Minibinder variants against a Flavobacteriales Hpt domain

The binder covers a helical surface of the Hpt domain-containing protein from a Flavobacteriales bacterium, where nonpolar and aromatic side chains lie among arginines, glutamines and other polar residues. The binder is a 94-residue helical minibinder. All structures and binding effects here are computed, with no experimental measurement behind them.

Target sequence: MQHHHTQLEQLRTLCNGDVERMKRYITMFLQGTPQVLEQMRADQVAGQLESLARNAHGLKPQAAYMGATVLNEQLQRLEQLGREGDLQGSVSALDECVRTHAAVMDELKALLDQL

Starting binder sequence: MKMTDEEAIDVLEIEIVILKAYLKDPPYKTDPFIEANLEFAKWLLELVKSKPKKKEIKEAIKLAKKAKEKAKKDGDGGGIWLYGFALDILNNLN

The two are predicted to dock like this:
């Protein structure tokens, strides 16, 4: 891995060190979060900025438990832009979230193979 | 291999702990989507523990599908995540 976008110590503590539980939650993240980002893009394209903000708000807990601090901060920024009605600013902010999320996905897939 | 009842219980217990922790966090403390998601997760946990029959599982799938579509309509990103995960659990039990 060329860059660290995740940190699993919080998840490990939550799972009491149970690697199989950790793997299952990581798999949930991999399977479920792309749909949330797709909805966020659809919200943005439709000008639904309150919905965009709510979706960004709701994804932050999942990012936090993966230790995805950069993604979490980008979701916070995107949430703020959505609540302010800044459609143009939300375009680049969501693009950043999508790129960071893809990096998080790649790291988590590799970590699943190693755990 | 199909997810066992025990594996589903483990995953749901983790999700419930996470949701409870976020309800104590000021930004999420009164978030109605997080509260509803927690109640759904608790309900699903009890359903799985009850060793549900195929009919009960099929009804739960129907409810989870409706909840997921509502979450998409309402902009409930946490719900989209949770109800999609619930369908994965339920389809593996079926």
């Amino acid at each position: 891995m060329q860059h660290h976008h995740t940190q699993l110590e919080q998840l490990r503590t939550l799972c009491n060190g149970d690697v199989e539980r950790m793997k299952r939650y990581i798999t949930m993240f991999l399977q479920g979060t792309p749909q949330v980002l797709e909805q966020m893009r659809a919200d943005q394209v439709a000008g639904q900025l309150e919905s965009l903000a709510r979706n960004a708000h709701g994804l932050k807990p999942q990012a936090a438990y993966m230790g995805a601090t950069v993604l979490n901060e980008q979701l916070q920024r995107l949430e703020q832009l959505g609540r302010e009605g800044d459609l143009q600013g939300s375009v680049s902010a969501l693009d950043e979230c999508v790129r960071t999320h893809a990096a998080v996905m790649d790291e988590l897939k590799a970590l699943l193979d190693q755990l | 291999m199909k997810m066992t009842d025990e594996e589903a219980i483990d995953v749901l217990e983790i999700e419930i702990v996470i949701l409870k922790a976020y309800l104590k966090d000021p930004p999420y403390k009164t978030d109605p989507f997080i509260e509803a998601n927690l109640e759904f997760a608790k309900w699903l946990l009890e359903l799985v523990k009850s060793k549900p029959k195929k009919k009960e599982i099929k009804e739960a799938i129907k409810l989870a599908k409706k909840a997921k579509e509502k979450a998409k309509k309402d902009g409930d990103g946490g719900g989209i995540w949770l109800y999609g995960f619930a369908l994965d659990i339920l389809n593996n039990l079926n």

Each mutant is built on and compared with the template, meaning the best design so far. Mutations always refer to the binder.

1. K72->R, in helix 3, leaves predicted binding about the same. The lysine only grazes target Q39, and the arginine is similarly marginal near target Q35, Q39 and S51. The starting design remains the template.

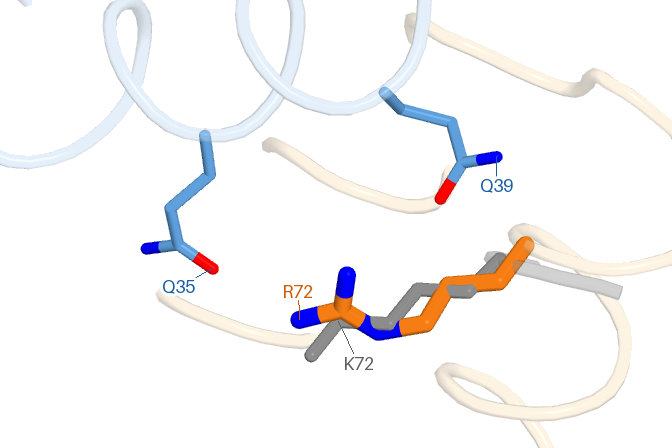
K72->R, with the old side chain in gray, the new one in orange and target Q35 and Q39 in blue. Each close-up shows one of several predicted models, with close polar atoms joined by dashes; the text counts only contacts that most of the models share.

2. D88->N, in helix 4, is predicted to boost binding greatly. The aspartate hardly reaches target Q31, whereas the asparagine hydrogen-bonds to it and rests against target M28. A neutral amide probably suits the edge of this nonpolar patch better than a carboxylate, which is costly to strip of water. Although binder F33 loses its packing with target R54, this mutant becomes the template.

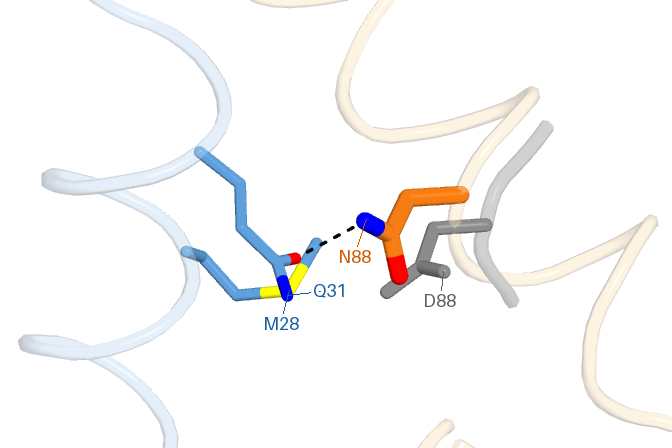
D88->N beside target M28 and Q31.

3. D74->G in helix 3 and I80->Y in helix 4 are together strongly disfavored by the calculation. In the template, the D74 backbone hydrogen-bonds to target R54, and I80 lies against target Q35, V36 and Q39. The mutant cannot be placed reliably on the target, so its contacts offer no explanation, and neither mutation can be blamed alone.

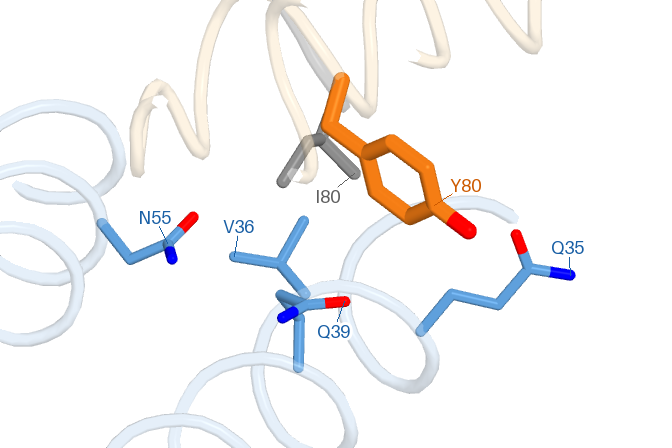
I80->Y with target Q35, V36, Q39 and N55.

4. With K68->N, in helix 3, predicted affinity decreases. The lysine's hydrogen bond to target Q35 gives way to a glancing contact, suggesting that asparagine is too short to bridge the gap. K68 stays.

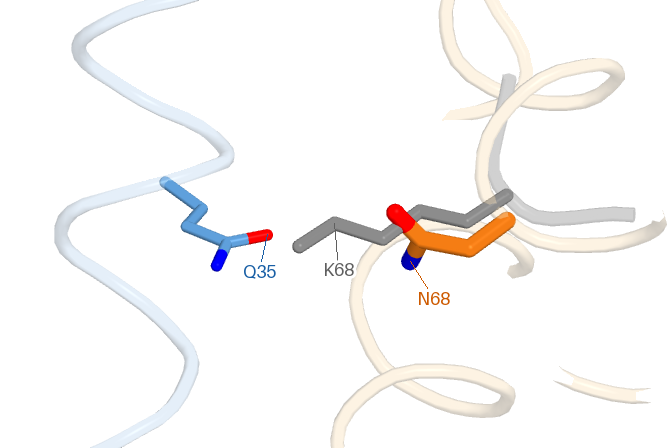
K68->N near target Q35.

5. W81->R, in helix 4, underperforms in silico. The tryptophan spreads across target Y25, M28, F29, G32, T33 and Q62, of which arginine retains only G32 and Q62. Binder N88 also loses its contacts with target M28 and Q31, while binder F33 regains target R54. A flexible, charged chain seems a poor substitute for a ring in this largely uncharged site, and the mutation is dropped.

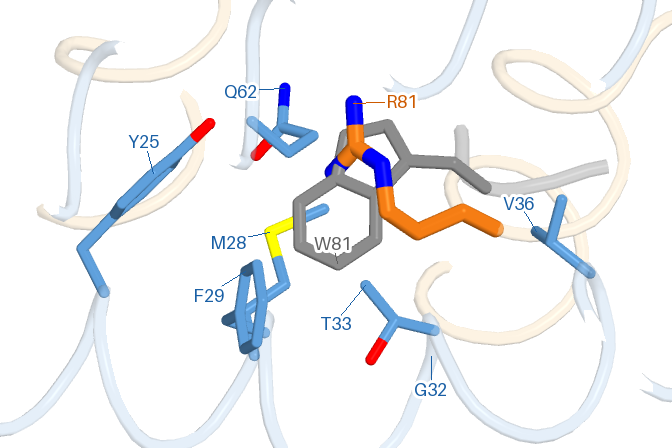
W81->R among target Y25, M28, F29, G32, T33 and Q62.

6. Predicted binding is stronger with Y22->L, in helix 1. The tyrosine contacts target P61 and Y65, while the leucine keeps only P61. The contacts do not account for the gain, though a smaller nonpolar side chain may sit more comfortably beside the proline. L22 joins N88 in the template.

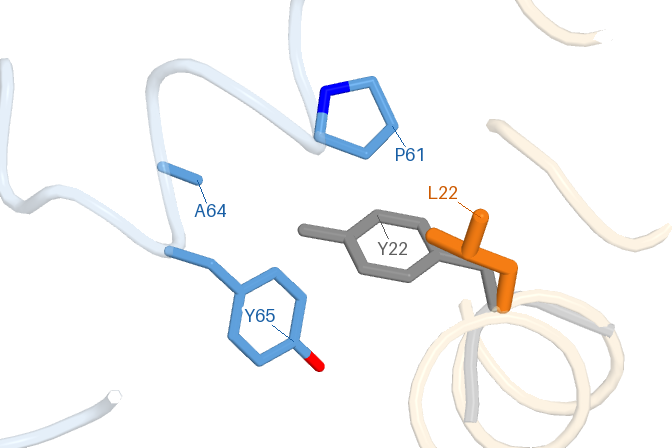
Y22->L beside target P61, A64 and Y65.

7. F85->D, in helix 4, is predicted to diminish binding. The phenylalanine covers target Y25 and M28, but the aspartate only brushes M28. Helix 1 contacts also shift: binder E7 loses its salt bridge to target R24, and binder E15 trades its hydrogen bond to target Y25 for packing with M28. Binder E13 gains a salt bridge to target R21, and binder F33 meets target R54, but these apparently cannot offset replacing a nonpolar ring with a charge. F85 is retained.

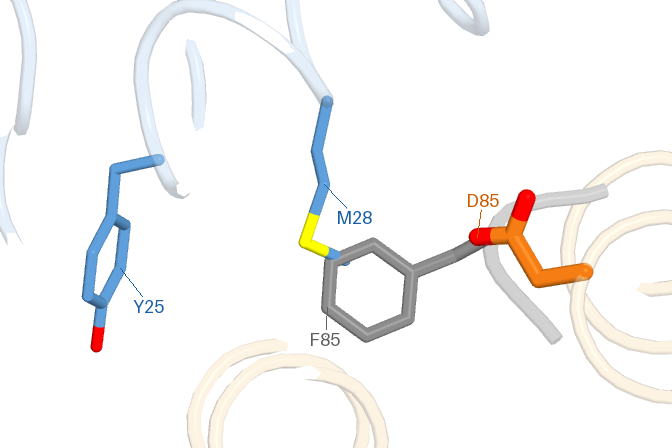
F85->D with target Y25 and M28.

8. Combining L22->Y in helix 1 with F85->V in helix 4 makes predicted binding much weaker. Tyrosine again touches target P61 and Y65, while valine keeps target M28 but loses Y25. The first mutation undoes the gain of mutant 6, and the shorter reach of valine may add to the cost, although it is not tested alone. Neither is kept.

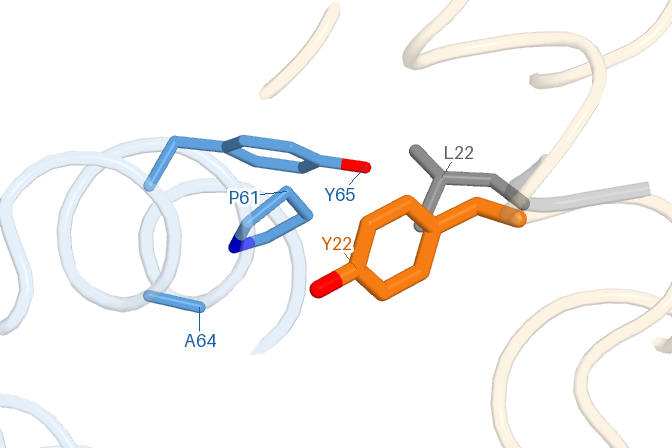
L22->Y near target P61, A64 and Y65.

9. The pair P27->D, in the loop after helix 1, and W81->Y, in helix 4, outperforms the template in silico. Where proline scarcely meets target H57, D27 makes a backbone hydrogen bond to it. Y81 gives up target Y25 but preserves packing with M28, F29, G32, T33 and Q62. The gain could come from the loop, the smaller ring or both, and both mutations enter the template.

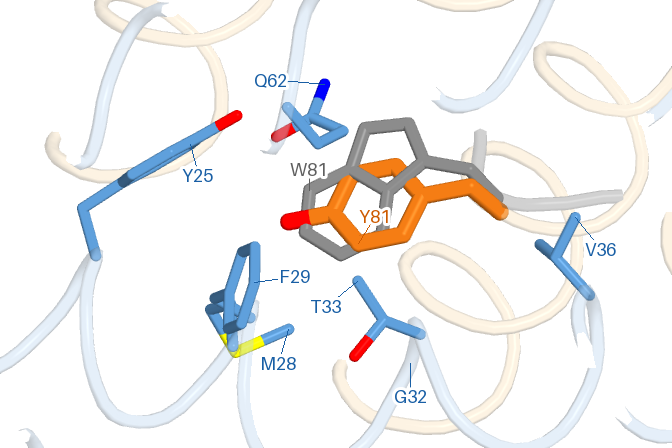
W81->Y surrounded by target Y25, M28, F29, G32, T33 and Q62.

10. Y28->A, in the same loop, is disfavored by the calculation. The tyrosine lies against target H57 and P61 and hydrogen-bonds to the H57 backbone; alanine leaves only faint contact with H57. Binder D27 gains a salt bridge to target K60 and binder D31 settles against target H57, but this seems too little to replace the ring. The template keeps Y28.

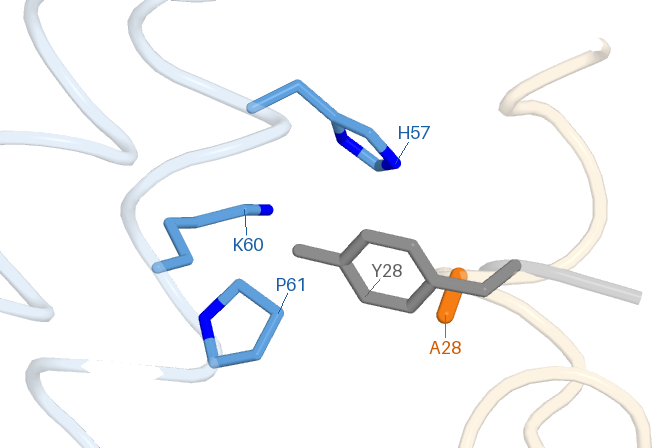
Y28->A with target H57, K60 and P61.

11. With Y28->M, predicted affinity is essentially unchanged. Methionine preserves the packing with target H57 and P61, and binder D27 and D31 gain the same contacts as in mutant 10. The hydrogen bonds from binder positions 27 and 28 to target H57 are lost. Set beside alanine, this suggests that filling the space matters more than the tyrosine's hydrogen bond. The template stands.

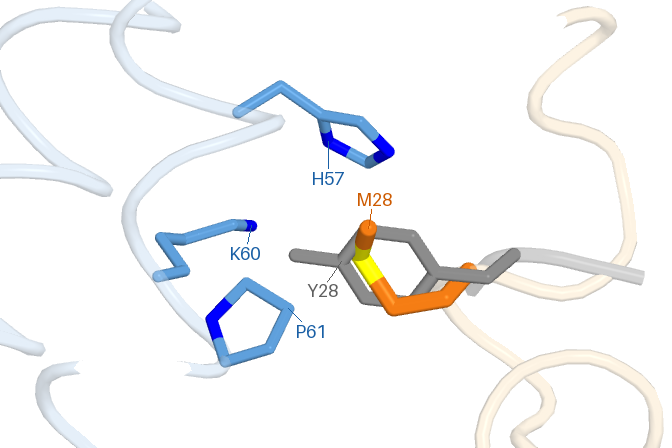
Y28->M beside target H57, K60 and P61.

12. I18->R in helix 1 together with F33->Y in helix 2 decreases predicted affinity. Isoleucine nestles among target L14, Y25 and Y65; arginine keeps Y65 and hydrogen-bonds to Y25 but leaves L14. Binder position 33 goes from skimming target R54 to having no consistent contact. Elsewhere, binder I14 loses target C15, and binder Y81 gains a hydrogen bond to the backbone of target F29. Disrupted nonpolar packing is a plausible cause, but the mutations are not separated, and both are dropped.

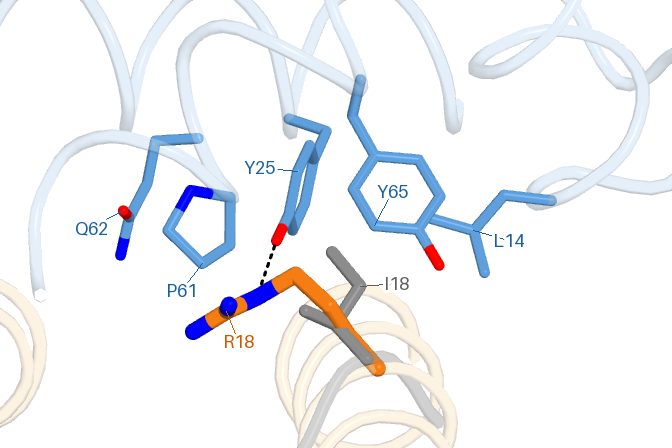
I18->R among target L14, Y25, P61, Q62 and Y65.

13. D27->L in the loop plus I80->K in helix 4 underperforms by a wide margin in silico. L27 lacks the backbone hydrogen bond to target H57, and K80 keeps target Q39 while losing Q35 and V36. Binder K72, G77 and Y81 also lose their contacts with target Q39, N55 and M28, respectively, although binder Y28 picks up target K60. The pair appears to loosen the seating of helices 3 and 4 and is not carried forward.

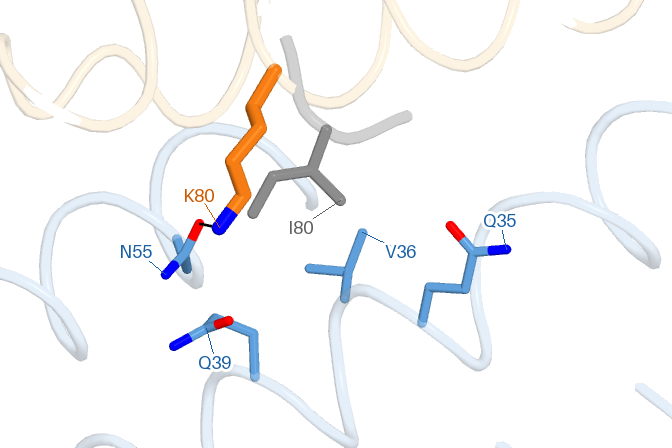
I80->K near target Q35, V36, Q39 and N55.

14. E7->Y and D10->W, both in helix 1, perform about as well as the template in silico. Y7 keeps the packing with target R24 and adds a hydrogen bond. W10 gives up the aspartate's salt bridges to target R21 and R24 and lies across E20, R21 and R24. Aromatic packing may roughly repay the lost charge pairing. The template is unchanged.

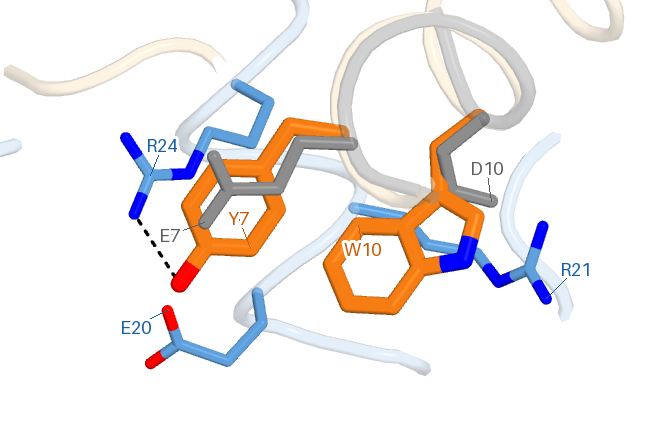
E7->Y and D10->W with target E20, R21 and R24.

15. V17->K, in helix 1, is neither favored nor disfavored by the calculation. Lysine maintains the valine's contact with target L14 and adds a hydrogen bond to its backbone, while binder D27 loses its bond to target H57. These changes may cancel, and V17 stays.

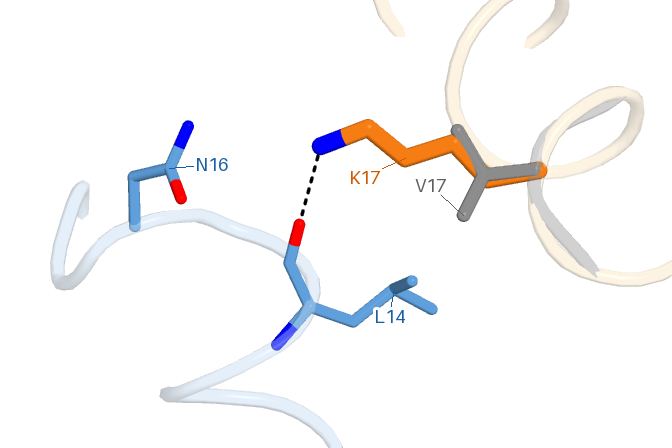
V17->K beside target L14 and N16.

16. V17->L has little effect on predicted binding. Leucine rests on target L14 just as valine does. Taken with mutant 15, this suggests a tolerant position where several side chains can supply that contact. The template again keeps valine.

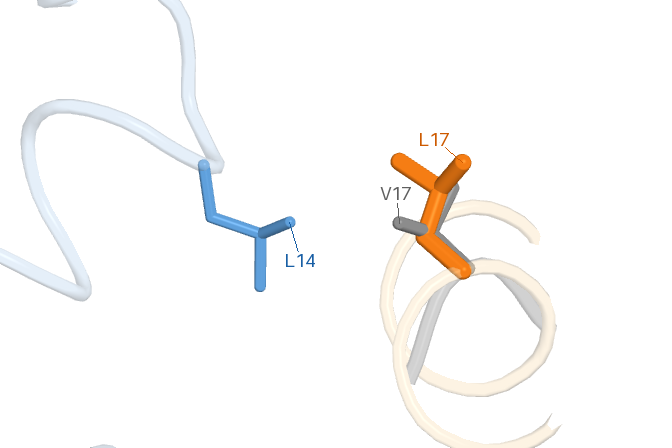
V17->L next to target L14.

17. F33->W in helix 2 with Y81->E in helix 4 is predicted to diminish binding sharply. W33 makes fuller contact with target R54 than phenylalanine does. E81 retains target M28, G32 and Q62 and hydrogen-bonds to Q62, but loses F29 and T33; binder I14 also loses target C15. As in mutant 5, a charge in place of the ring at position 81 is a likely cause, though W33 may contribute. Neither mutation is kept.

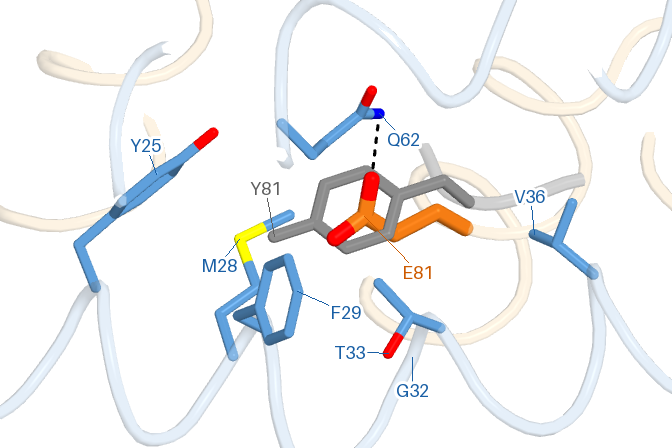
Y81->E among target Y25, M28, F29, G32, T33 and Q62.

The best design overall is mutant 9, which carries Y22->L, P27->D, W81->Y and D88->N. Its predicted binding is much stronger than that of the start, and its interface is modelled with confidence.

Final binder sequence: MKMTDEEAIDVLEIEIVILKALLKDPDYKTDPFIEANLEFAKWLLELVKSKPKKKEIKEAIKLAKKAKEKAKKDGDGGGIYLYGFALNILNNLN

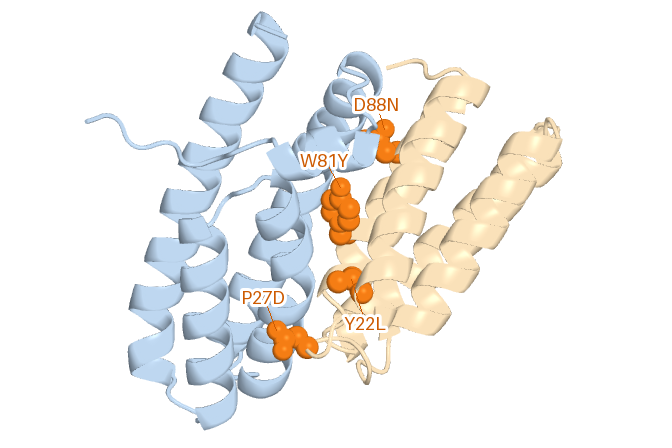
The final complex, with the target in pale blue, the binder in pale orange and side chains that differ from the start as orange spheres.

Against this target, the predictions favor an uncharged contact face on binder helix 4. This means an aromatic ring at 81 over target M28, F29, G32 and T33, phenylalanine at 85 on target M28, and a neutral amide at 88 for target Q31. In helix 1, leucine is preferred to tyrosine at 22. Isoleucines at binder 18 and 80 appear worth keeping, although their replacements are tested only in pairs.

Around this core, the calculations favor a sizeable side chain at binder 28, tyrosine or methionine, against target H57 and P61, and a long hydrogen-bond donor at binder 68 for target Q35. A backbone hydrogen bond from binder 27 to target H57 may help but seems dispensable. Binder positions 7, 10, 17 and 72 tolerate the substitutions tried. The predictions argue against charged side chains at binder 81 and 85, aspartate at 88, and short side chains at 28 and 68.